# Side-chain swaps in a nanobody against a DUF433 domain-containing protein

The target was a bacterial DUF433 domain-containing protein.

Target sequence: MKGRFAMKARGKTVHKTDYPHIVKTEGVNGGAATIEGTRIAVWHVVGYYYELGMSVEAILLDWDYLKPAAIFSALAYYHDNKREIDKLREENSYEHWLEHHAHKAAQTSPQ

Starting nanobody, numbered sequentially rather than by an antibody scheme: QVQLQESGGGLVQPGSSLRLSCAASGFKFYIAVMHWVRQAPGKGPEWVSSIDFDGYKTNYATSVKGRFSISRDNPSKTLYLQMNSLRPEDSAVYYCARLTRLMISSSGEIRMYRGQGTQVTVSS

Predicted structure:
Amino acid sequence: MKGRFAMKARGKTVHKTDYPHIVKTEGVNGGAATIEGTRIAVWHVVGYYYELGMSVEAILLDWDYLKPAAIFSALAYYHDNKREIDKLREENSYEHWLEHHAHKAAQTSPQ
Amino acid sequence: QVQLQESGGGLVQPGSSLRLSCAASGFKFYIAVMHWVRQAPGKGPEWVSSIDFDGYKTNYATSVKGRFSISRDNPSKTLYLQMNSLRPEDSAVYYCARLTRLMISSSGEIRMYRGQGTQVTVSS
């Protein structure tokens, strides 16, 4: 069955966390903690808040379908799980990606 | 710091197409929702379109839906706007934009980082 959200895995296991709105879903962002019903990971929210320096109000302007509570819960999750989330921030960084792929590109053919 | 540079505007006839580009630097482009905003002479800014960090979710103003298509290429830090079936009322300076830290001004204006803009003029 294909629907409007076909890219969300049909029948995939959703694991709730101790934080409202925050779940881990098989096949969504590699199982990373995300806002339920979205592709938005906690590490995205952390990047917005701490790296782009955006207020919760500004974040909600960009993601206007989210509840404010989801943003606060994502930030709370982060502060209790910093090692997990900071690892994801590093692994998904453009600098880490470039360093990782530059090494592989030097071993094969450049793109 | 944050730099945005728009290009691809021009003078075209009604019904034509244009593709706008925006080169971004000075921030982590790949995590940011990006926007196109336009401003016609004597009018306030008008929001045109937005695209989520991975390109999956896009939104359009009613006036352009079905004619314009927003896209992005995160490795090259480039935002695009494909404009089809252009009309005289699409004539404006087009700006690529990202929201600032916080700024709803005292007048209620939402503050954005934007570039110098690129002029689109649709005239027969």

All structures and outcomes described here were predicted by computation, and none was measured in an experiment.

## A32L

The A32L swap in CDR1 was predicted to be helpful. Ala32 had only grazed the target's helical residues Tyr48 and Leu52, whereas leucine packed against both, probably filling hydrophobic space that a methyl group left open. Binder Ile31 also gained contact with target Trp43, and binder Phe53 with target Arg39. This variant became the parent, the design on which further swaps were made.

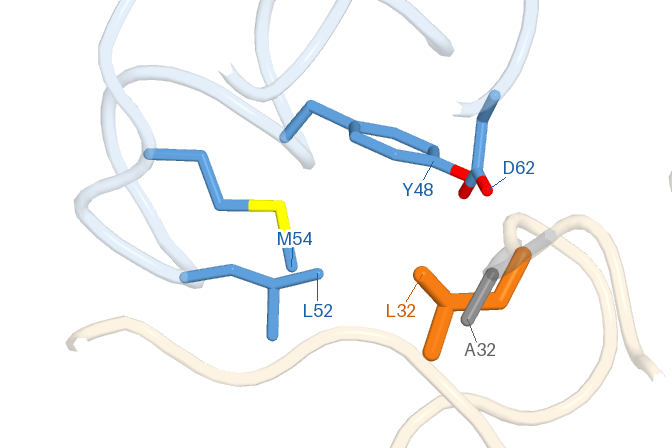
A32L beside target Tyr48, Leu52, Met54 and Asp62, with the old side chain in gray, the new one in orange and target residues in blue. The close-ups each come from a single predicted structure, whose polar contacts are dashed; the text follows the consensus of the predictions, so the two can differ.

## F53L

With F53L in CDR2, predicted affinity fell. The parent's Phe53 lay against target Arg39, Ile40, His44 and Trp63. Leucine kept His44 and Trp63 but no longer reached the loop residues Arg39 and Ile40, suggesting that this patch needs the breadth of a ring as well as hydrophobicity. Phe53 was retained.

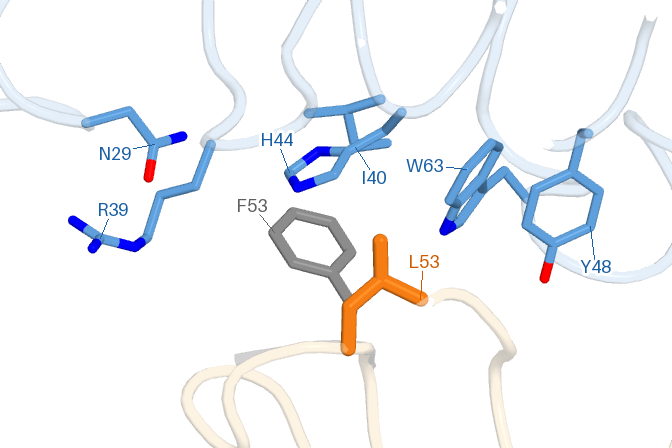
F53L with target Arg39, Ile40, His44 and Trp63.

## Y30T

Y30T in CDR1 made the modelled interface deteriorate. Tyr30 had rested against target Trp43, Asn92, Ser93 and Tyr94 and hydrogen-bonded to the backbone from Asn92 to Tyr94. Threonine made no lasting contact with the target, and the nanobody adopted a different pose. The short side chain apparently could not span the same distance, despite having a hydroxyl of its own, and the swap was dropped.

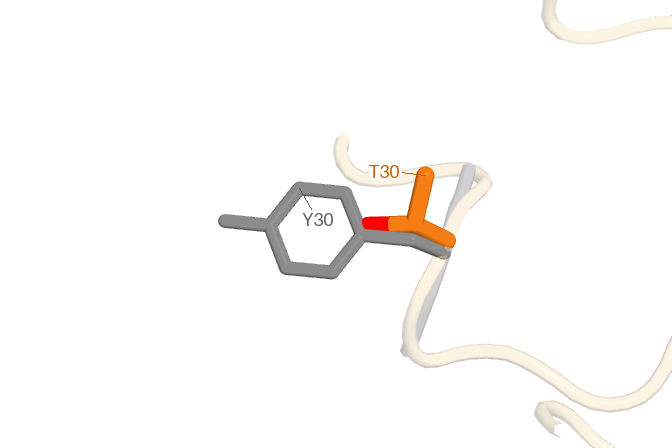
Y30T with the parent laid onto the new pose, where no target residue is near enough to be drawn.

## M103P

When M103P was introduced in CDR3, the modelled interface improved. Met103 had contacted target Ala58, and proline added Leu61 on the same helix. The neighbouring binder residue Ile104 gained target Glu57 and Leu61, although binder Ile31 lost target Trp43 and binder Leu99 lost target Met54. Proline restricts the backbone and may have held the loop in a shape that suited this helix. The variant became the parent.

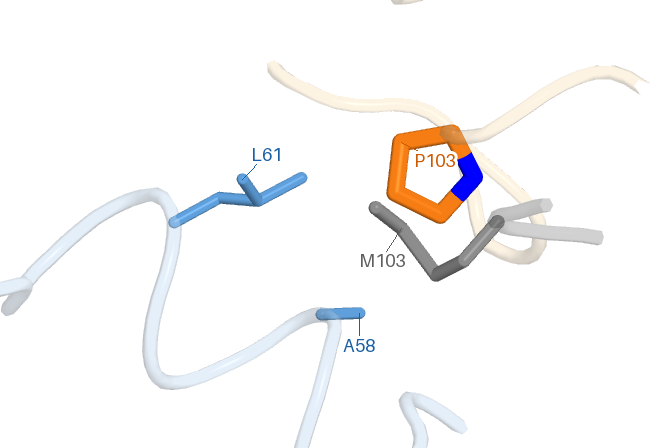
M103P next to target Ala58 and Leu61.

## T100I

The CDR3 swap T100I was predicted to be very harmful. Both side chains only brushed target Met54, so the local contact did not explain the result. Further along the loop, binder Pro103 lost target Ala58 and Leu61, while binder Ile110 gained Ala58 and hydrogen bonds near target Tyr94 rearranged. Replacing the threonine hydroxyl with a larger nonpolar group may have distorted CDR3. Thr100 stayed.

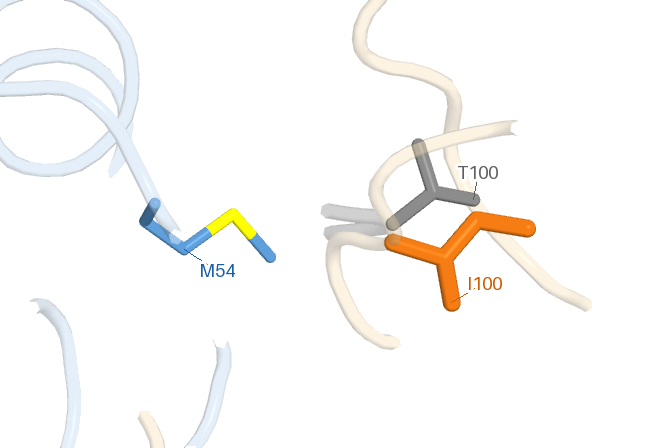
T100I near target Met54.

## I31D

After the I31D swap in CDR1, predicted affinity fell sharply. In the parent, Ile31 made only glancing contact with target Trp43, Gly47 and Tyr48, yet with aspartate the nanobody could not be placed reliably on the target. A likely reason is the cost of stripping water from a carboxylate beside this largely nonpolar helix face. The parent was unchanged.

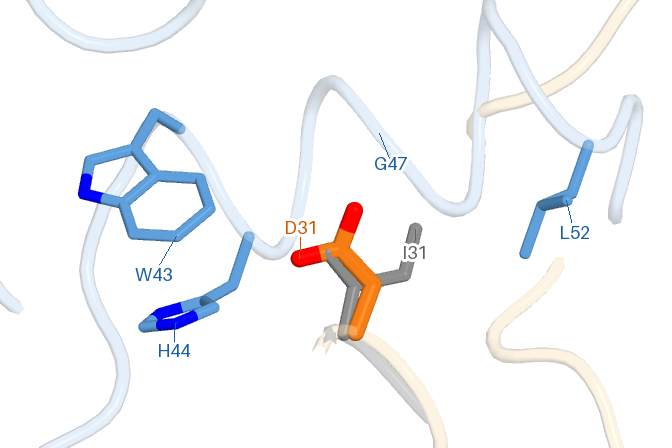
I31D laid onto the parent's pose, with target Trp43, His44, Gly47 and Leu52.

## K28P/K57R

Together, K28P in CDR1 and K57R in CDR2 raised predicted affinity. Lys28 had formed a salt bridge with target Glu51. Proline gave that up but stayed against Glu51 and added target Leu52. Arg57 kept the lysine's contact with target Tyr65 while bringing its positive charge near target Arg4, normally an unfavorable arrangement. Nonpolar packing and a stiffer CDR1 could explain the gain, but neither swap was tested alone. Both were carried into the new parent.

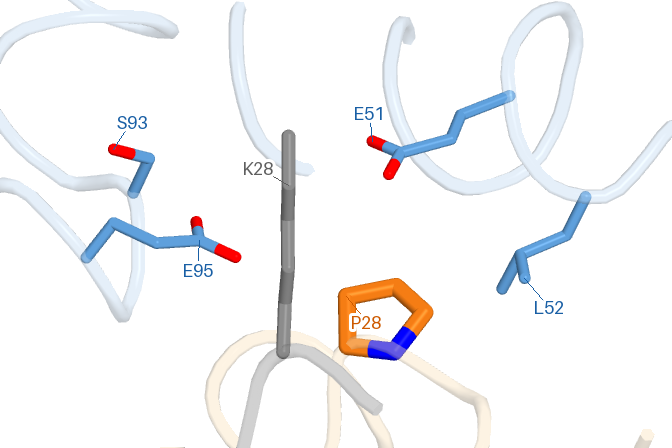
K28P with target Glu51, Leu52, Ser93 and Glu95.

## I110K

I110K in CDR3 was predicted to be harmless, though it brought no gain. Ile110 had leaned on target Leu61, whereas lysine found no stable partner. Binder Tyr30 also lost target Asn92, and binder Ile104 lost target Glu57. The contact at position 110 seemed dispensable, perhaps because other CDR3 residues still covered Leu61. The parent kept isoleucine.

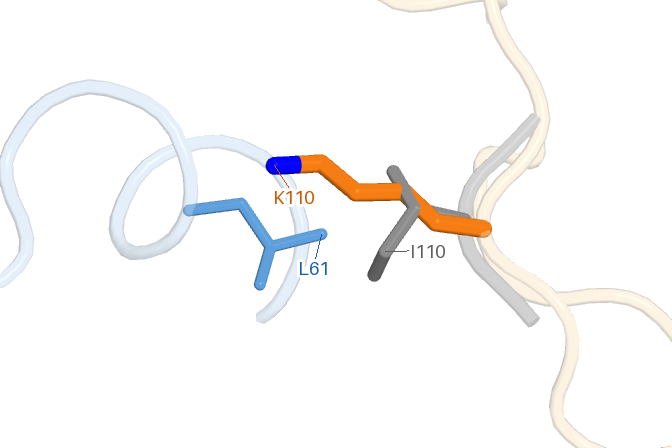
I110K beside target Leu61.

## F53S

With F53S in CDR2, the modelled interface deteriorated severely. Phe53 had covered target Ile40, His44 and Trp63, while serine scarcely reached His44 and Trp63. The losses extended to other loops: binder Pro28 left target Glu51, and binder Pro103 left target Ala58 and Leu61. Like the milder F53L result, this pointed to a need for a large nonpolar surface here. The swap was not kept.

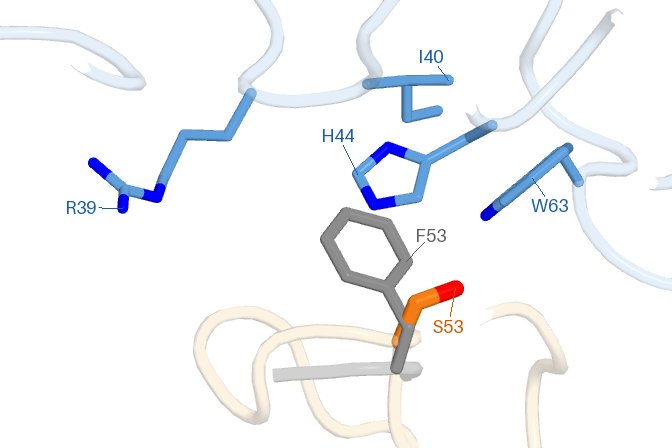
F53S among target Arg39, Ile40, His44 and Trp63.

## I31V

Shortening a CDR1 side chain by I31V lowered predicted affinity. Valine preserved the isoleucine's contact with target Gly47 and added Tyr48, so the contacts offered no clear explanation. Glycine leaves a shallow hollow on a helix surface, and the smaller valine may have filled it less well. Ile31 remained in place.

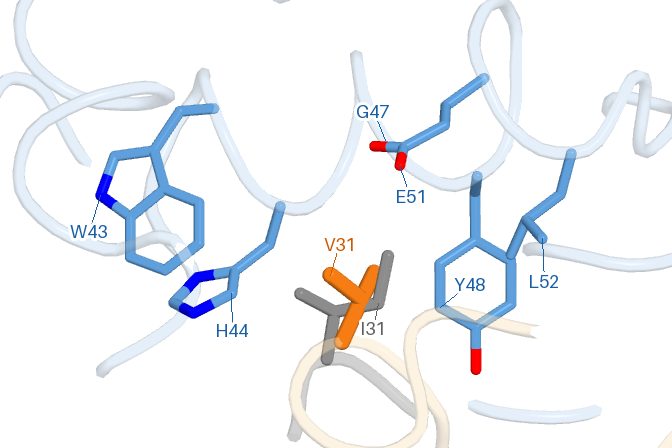
I31V facing target Trp43, Gly47, Tyr48 and Leu52.

## L32Y/R101K

The combination of L32Y in CDR1 and R101K in CDR3 was predicted to be strongly harmful. Tyr32 held on to target Leu52 but lost Tyr48, and Lys101 contacted target Leu52 instead of Gly53. The pose shifted, and binder Pro28 lost target Glu51. New contacts, including a hydrogen bond from framework Lys77 of the binder to target Tyr94, did not compensate. Tyrosine may have been too bulky, but the effects of the swaps could not be separated, and neither was kept.

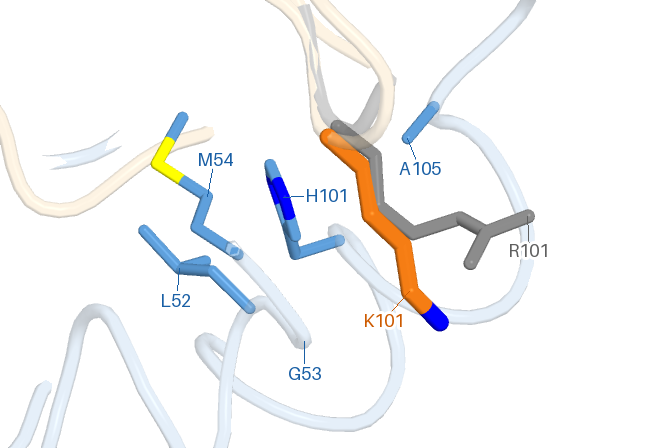
R101K with the parent laid onto the new pose, showing target Leu52, Gly53 and Met54.

## I31M

I31M in CDR1 brought a steep fall in predicted affinity. Methionine maintained contact with target Gly47 and extended to Trp43, while binder Pro28 lost target Glu51. A flexible, unbranched chain may have supported the loop less well than isoleucine, even though it reached further. The parent stood.

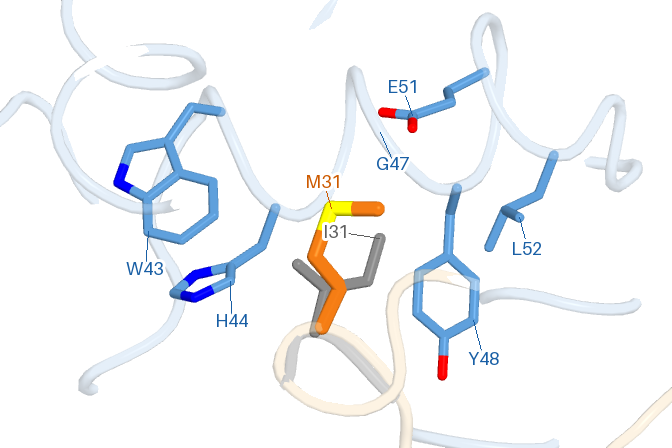
I31M with target Trp43, His44, Gly47 and Glu51.

## R98W

On swapping the base of CDR3 by R98W, the modelled interface deteriorated markedly. Arg98 had only skimmed target Leu52 and Met54. Tryptophan settled against Met54, as did binder Thr100, and binder Arg101 reached target Ala58. However, binder Leu99 lost target Asp62, and binder Pro103 lost target Ala58 and Leu61. The bulky indole probably rearranged CDR3 at the expense of more useful contacts. Arg98 was retained.

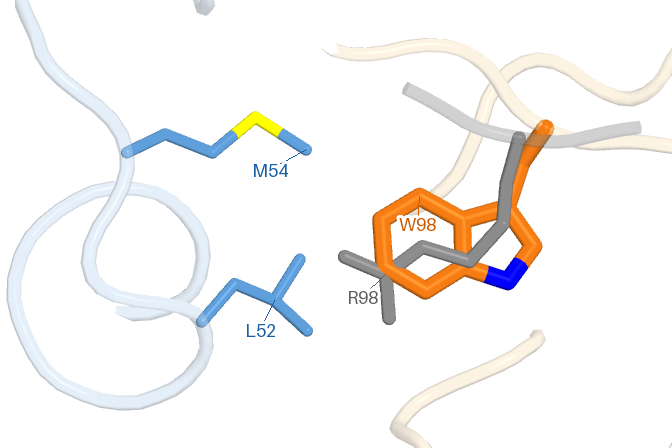
R98W near target Leu52 and Met54.

## L32P

The CDR1 swap L32P was predicted to be highly harmful. Proline still met target Leu52 but gave up the leucine's contact with Tyr48. Binder Pro28 lost target Glu51 and binder Ile110 lost target Leu61, although binder Ile31 and Leu99 gained contacts. Proline probably lacked the reach to fill this site and may also have strained the backbone. Leu32 stayed.

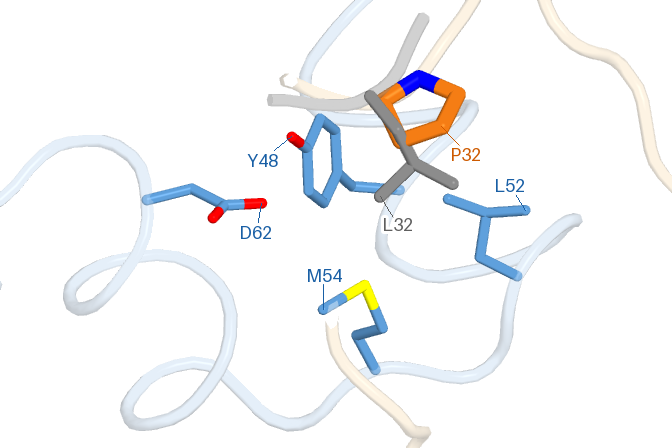
L32P beside target Tyr48, Leu52, Met54 and Asp62.

## Y56I

Y56I in CDR2 left predicted affinity essentially unchanged. Tyr56 had lain against target Arg4 and Arg39, and isoleucine kept only Arg39. Meanwhile, binder Phe53 gained target Arg39 and binder Leu99 gained target Met54, possibly offsetting the loss. The ring appeared unnecessary here, but the swap offered no advantage and was not carried forward.

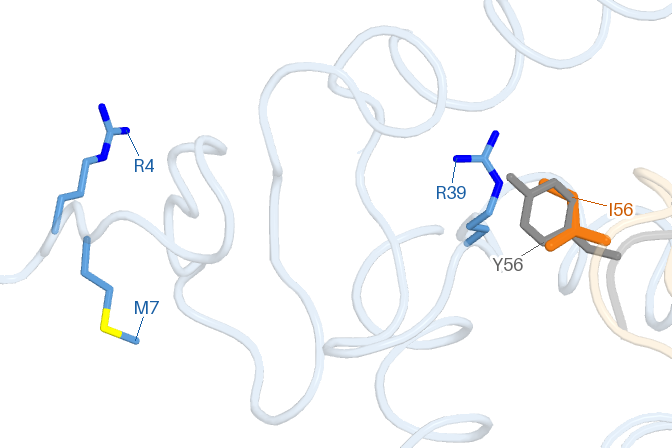
Y56I with target Arg4, Met7 and Arg39.

## V33H/F53Y

With V33H in CDR1 and F53Y in CDR2, predicted affinity fell greatly, and no dependable binding geometry emerged. In the parent, Val33 contacted target Asp62 and Trp63 and made a backbone hydrogen bond to target Tyr48, while Phe53 met target Ile40, His44 and Trp63. Both swaps added bulk and polarity around Trp63 and may have crowded it, though either alone could have been responsible. Both were discarded.

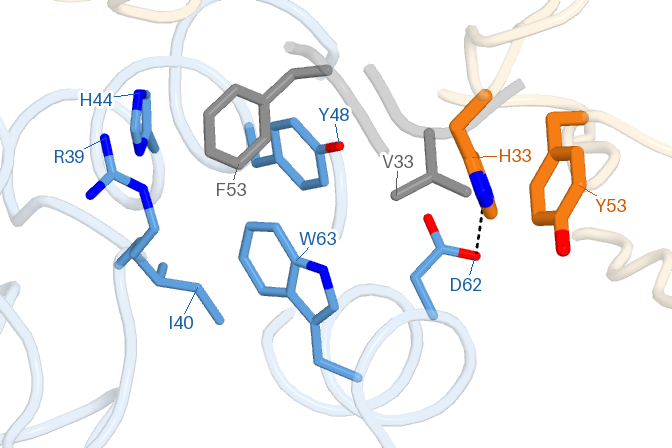
V33H/F53Y with target Ile40, His44, Tyr48, Asp62 and Trp63.

## V33M

The single CDR1 swap V33M caused the modelled interface to deteriorate substantially. The backbone hydrogen bond to target Tyr48 and the contact with target Asp62 survived, but the contact with target Trp63 disappeared. The compact, branched valine presumably fitted beside that indole in a way the longer methionine could not. The parent kept Val33.

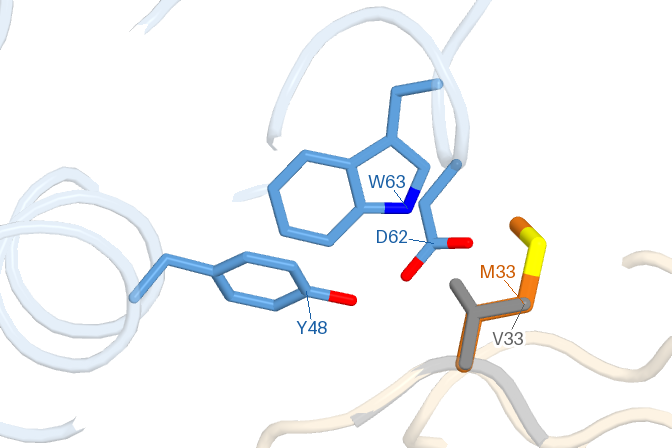
V33M next to target Tyr48, Asp62 and Trp63.

## R101L

In CDR3, R101L was predicted to be severely harmful. Arg101 had rested on Gly53 in a target loop, and with leucine the placement of the whole nanobody became uncertain. That modest contact, with no salt bridge, did not account for so large an effect. Arginine's length or polarity may have mattered for the shape of CDR3, and it was retained.

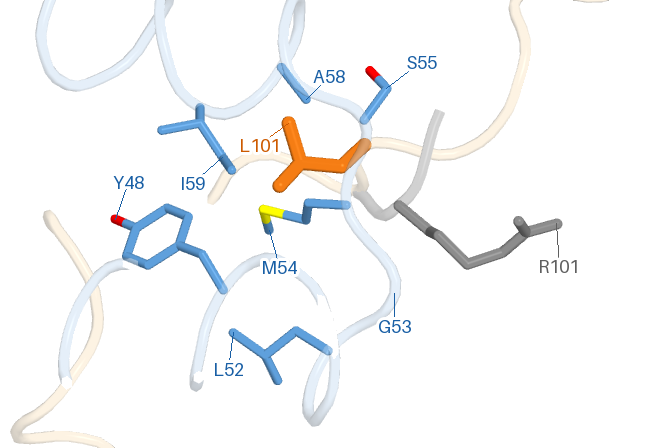
R101L laid onto the parent's pose, near target Leu52, Gly53, Met54 and Ser55.

## I31L

Following I31L in CDR1, predicted affinity fell far below the parent's. Leucine kept target Gly47, added Trp43 and His44, and made a backbone hydrogen bond to target Tyr48. In CDR3, however, Pro103 lost target Ala58 and Leu61, and Ile104 also lost Leu61. Moving the side-chain branch outward may have improved local contact while tilting CDR3 off its helix. The swap was rejected.

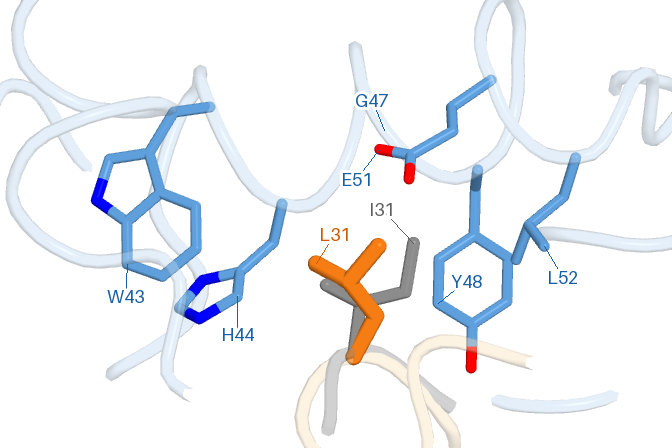
I31L against target Trp43, His44, Gly47 and Tyr48.

## The final design: K28P/A32L/K57R/M103P

The best design carried K28P/A32L/K57R/M103P. Its interface was modelled with confidence, and its predicted affinity was far above that of the starting nanobody.

Final sequence: QVQLQESGGGLVQPGSSLRLSCAASGFPFYILVMHWVRQAPGKGPEWVSSIDFDGYRTNYATSVKGRFSISRDNPSKTLYLQMNSLRPEDSAVYYCARLTRLPISSSGEIRMYRGQGTQVTVSS

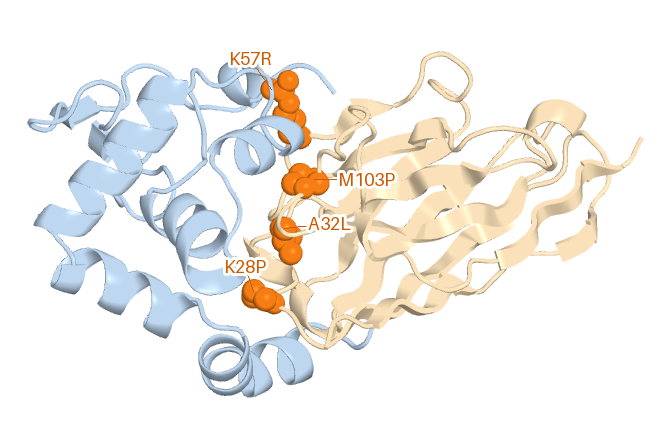
The final complex, with the target in pale blue, the binder in pale orange and side chains that differ from the start as orange spheres.

## What the predictions favor for this target

The predictions favored closely fitted nonpolar CDR1 side chains along the target helix from Trp43 to Leu52. Binder Leu32 suited target Tyr48 and Leu52 better than alanine or proline. Over target Gly47, binder Ile31 outperformed every replacement, with the similarly β-branched valine costing least. Binder Tyr30 supplied the reach to target Trp43 and Asn92 to Tyr94. Around target Trp63, the preferred binder residues were a compact valine at 33 and a broad, nonpolar phenylalanine at 53.

In CDR3, the predictions favored Pro103, with Leu99 and Ile104 alongside it on the target helix from Glu57 to Asp62. Binder Arg98, Thr100 and Arg101 were best left alone despite their sparse contacts. Binder Pro28 and Arg57 helped as a pair, and positions 56 and 110 each tolerated the one swap tried. The final model also kept hydrogen bonds from binder His35 and Asp52 to target Asp62 and Trp63, respectively, and a salt bridge from binder Asp54 to target Arg39, although their importance was not tested.

The predictions argued against negative charge or a different side-chain shape at binder position 31, proline at 32, a longer chain at 33 and smaller residues at 30 or 53. They also disfavored swaps that gained local contact while pulling binder Pro103 away from target Ala58 and Leu61.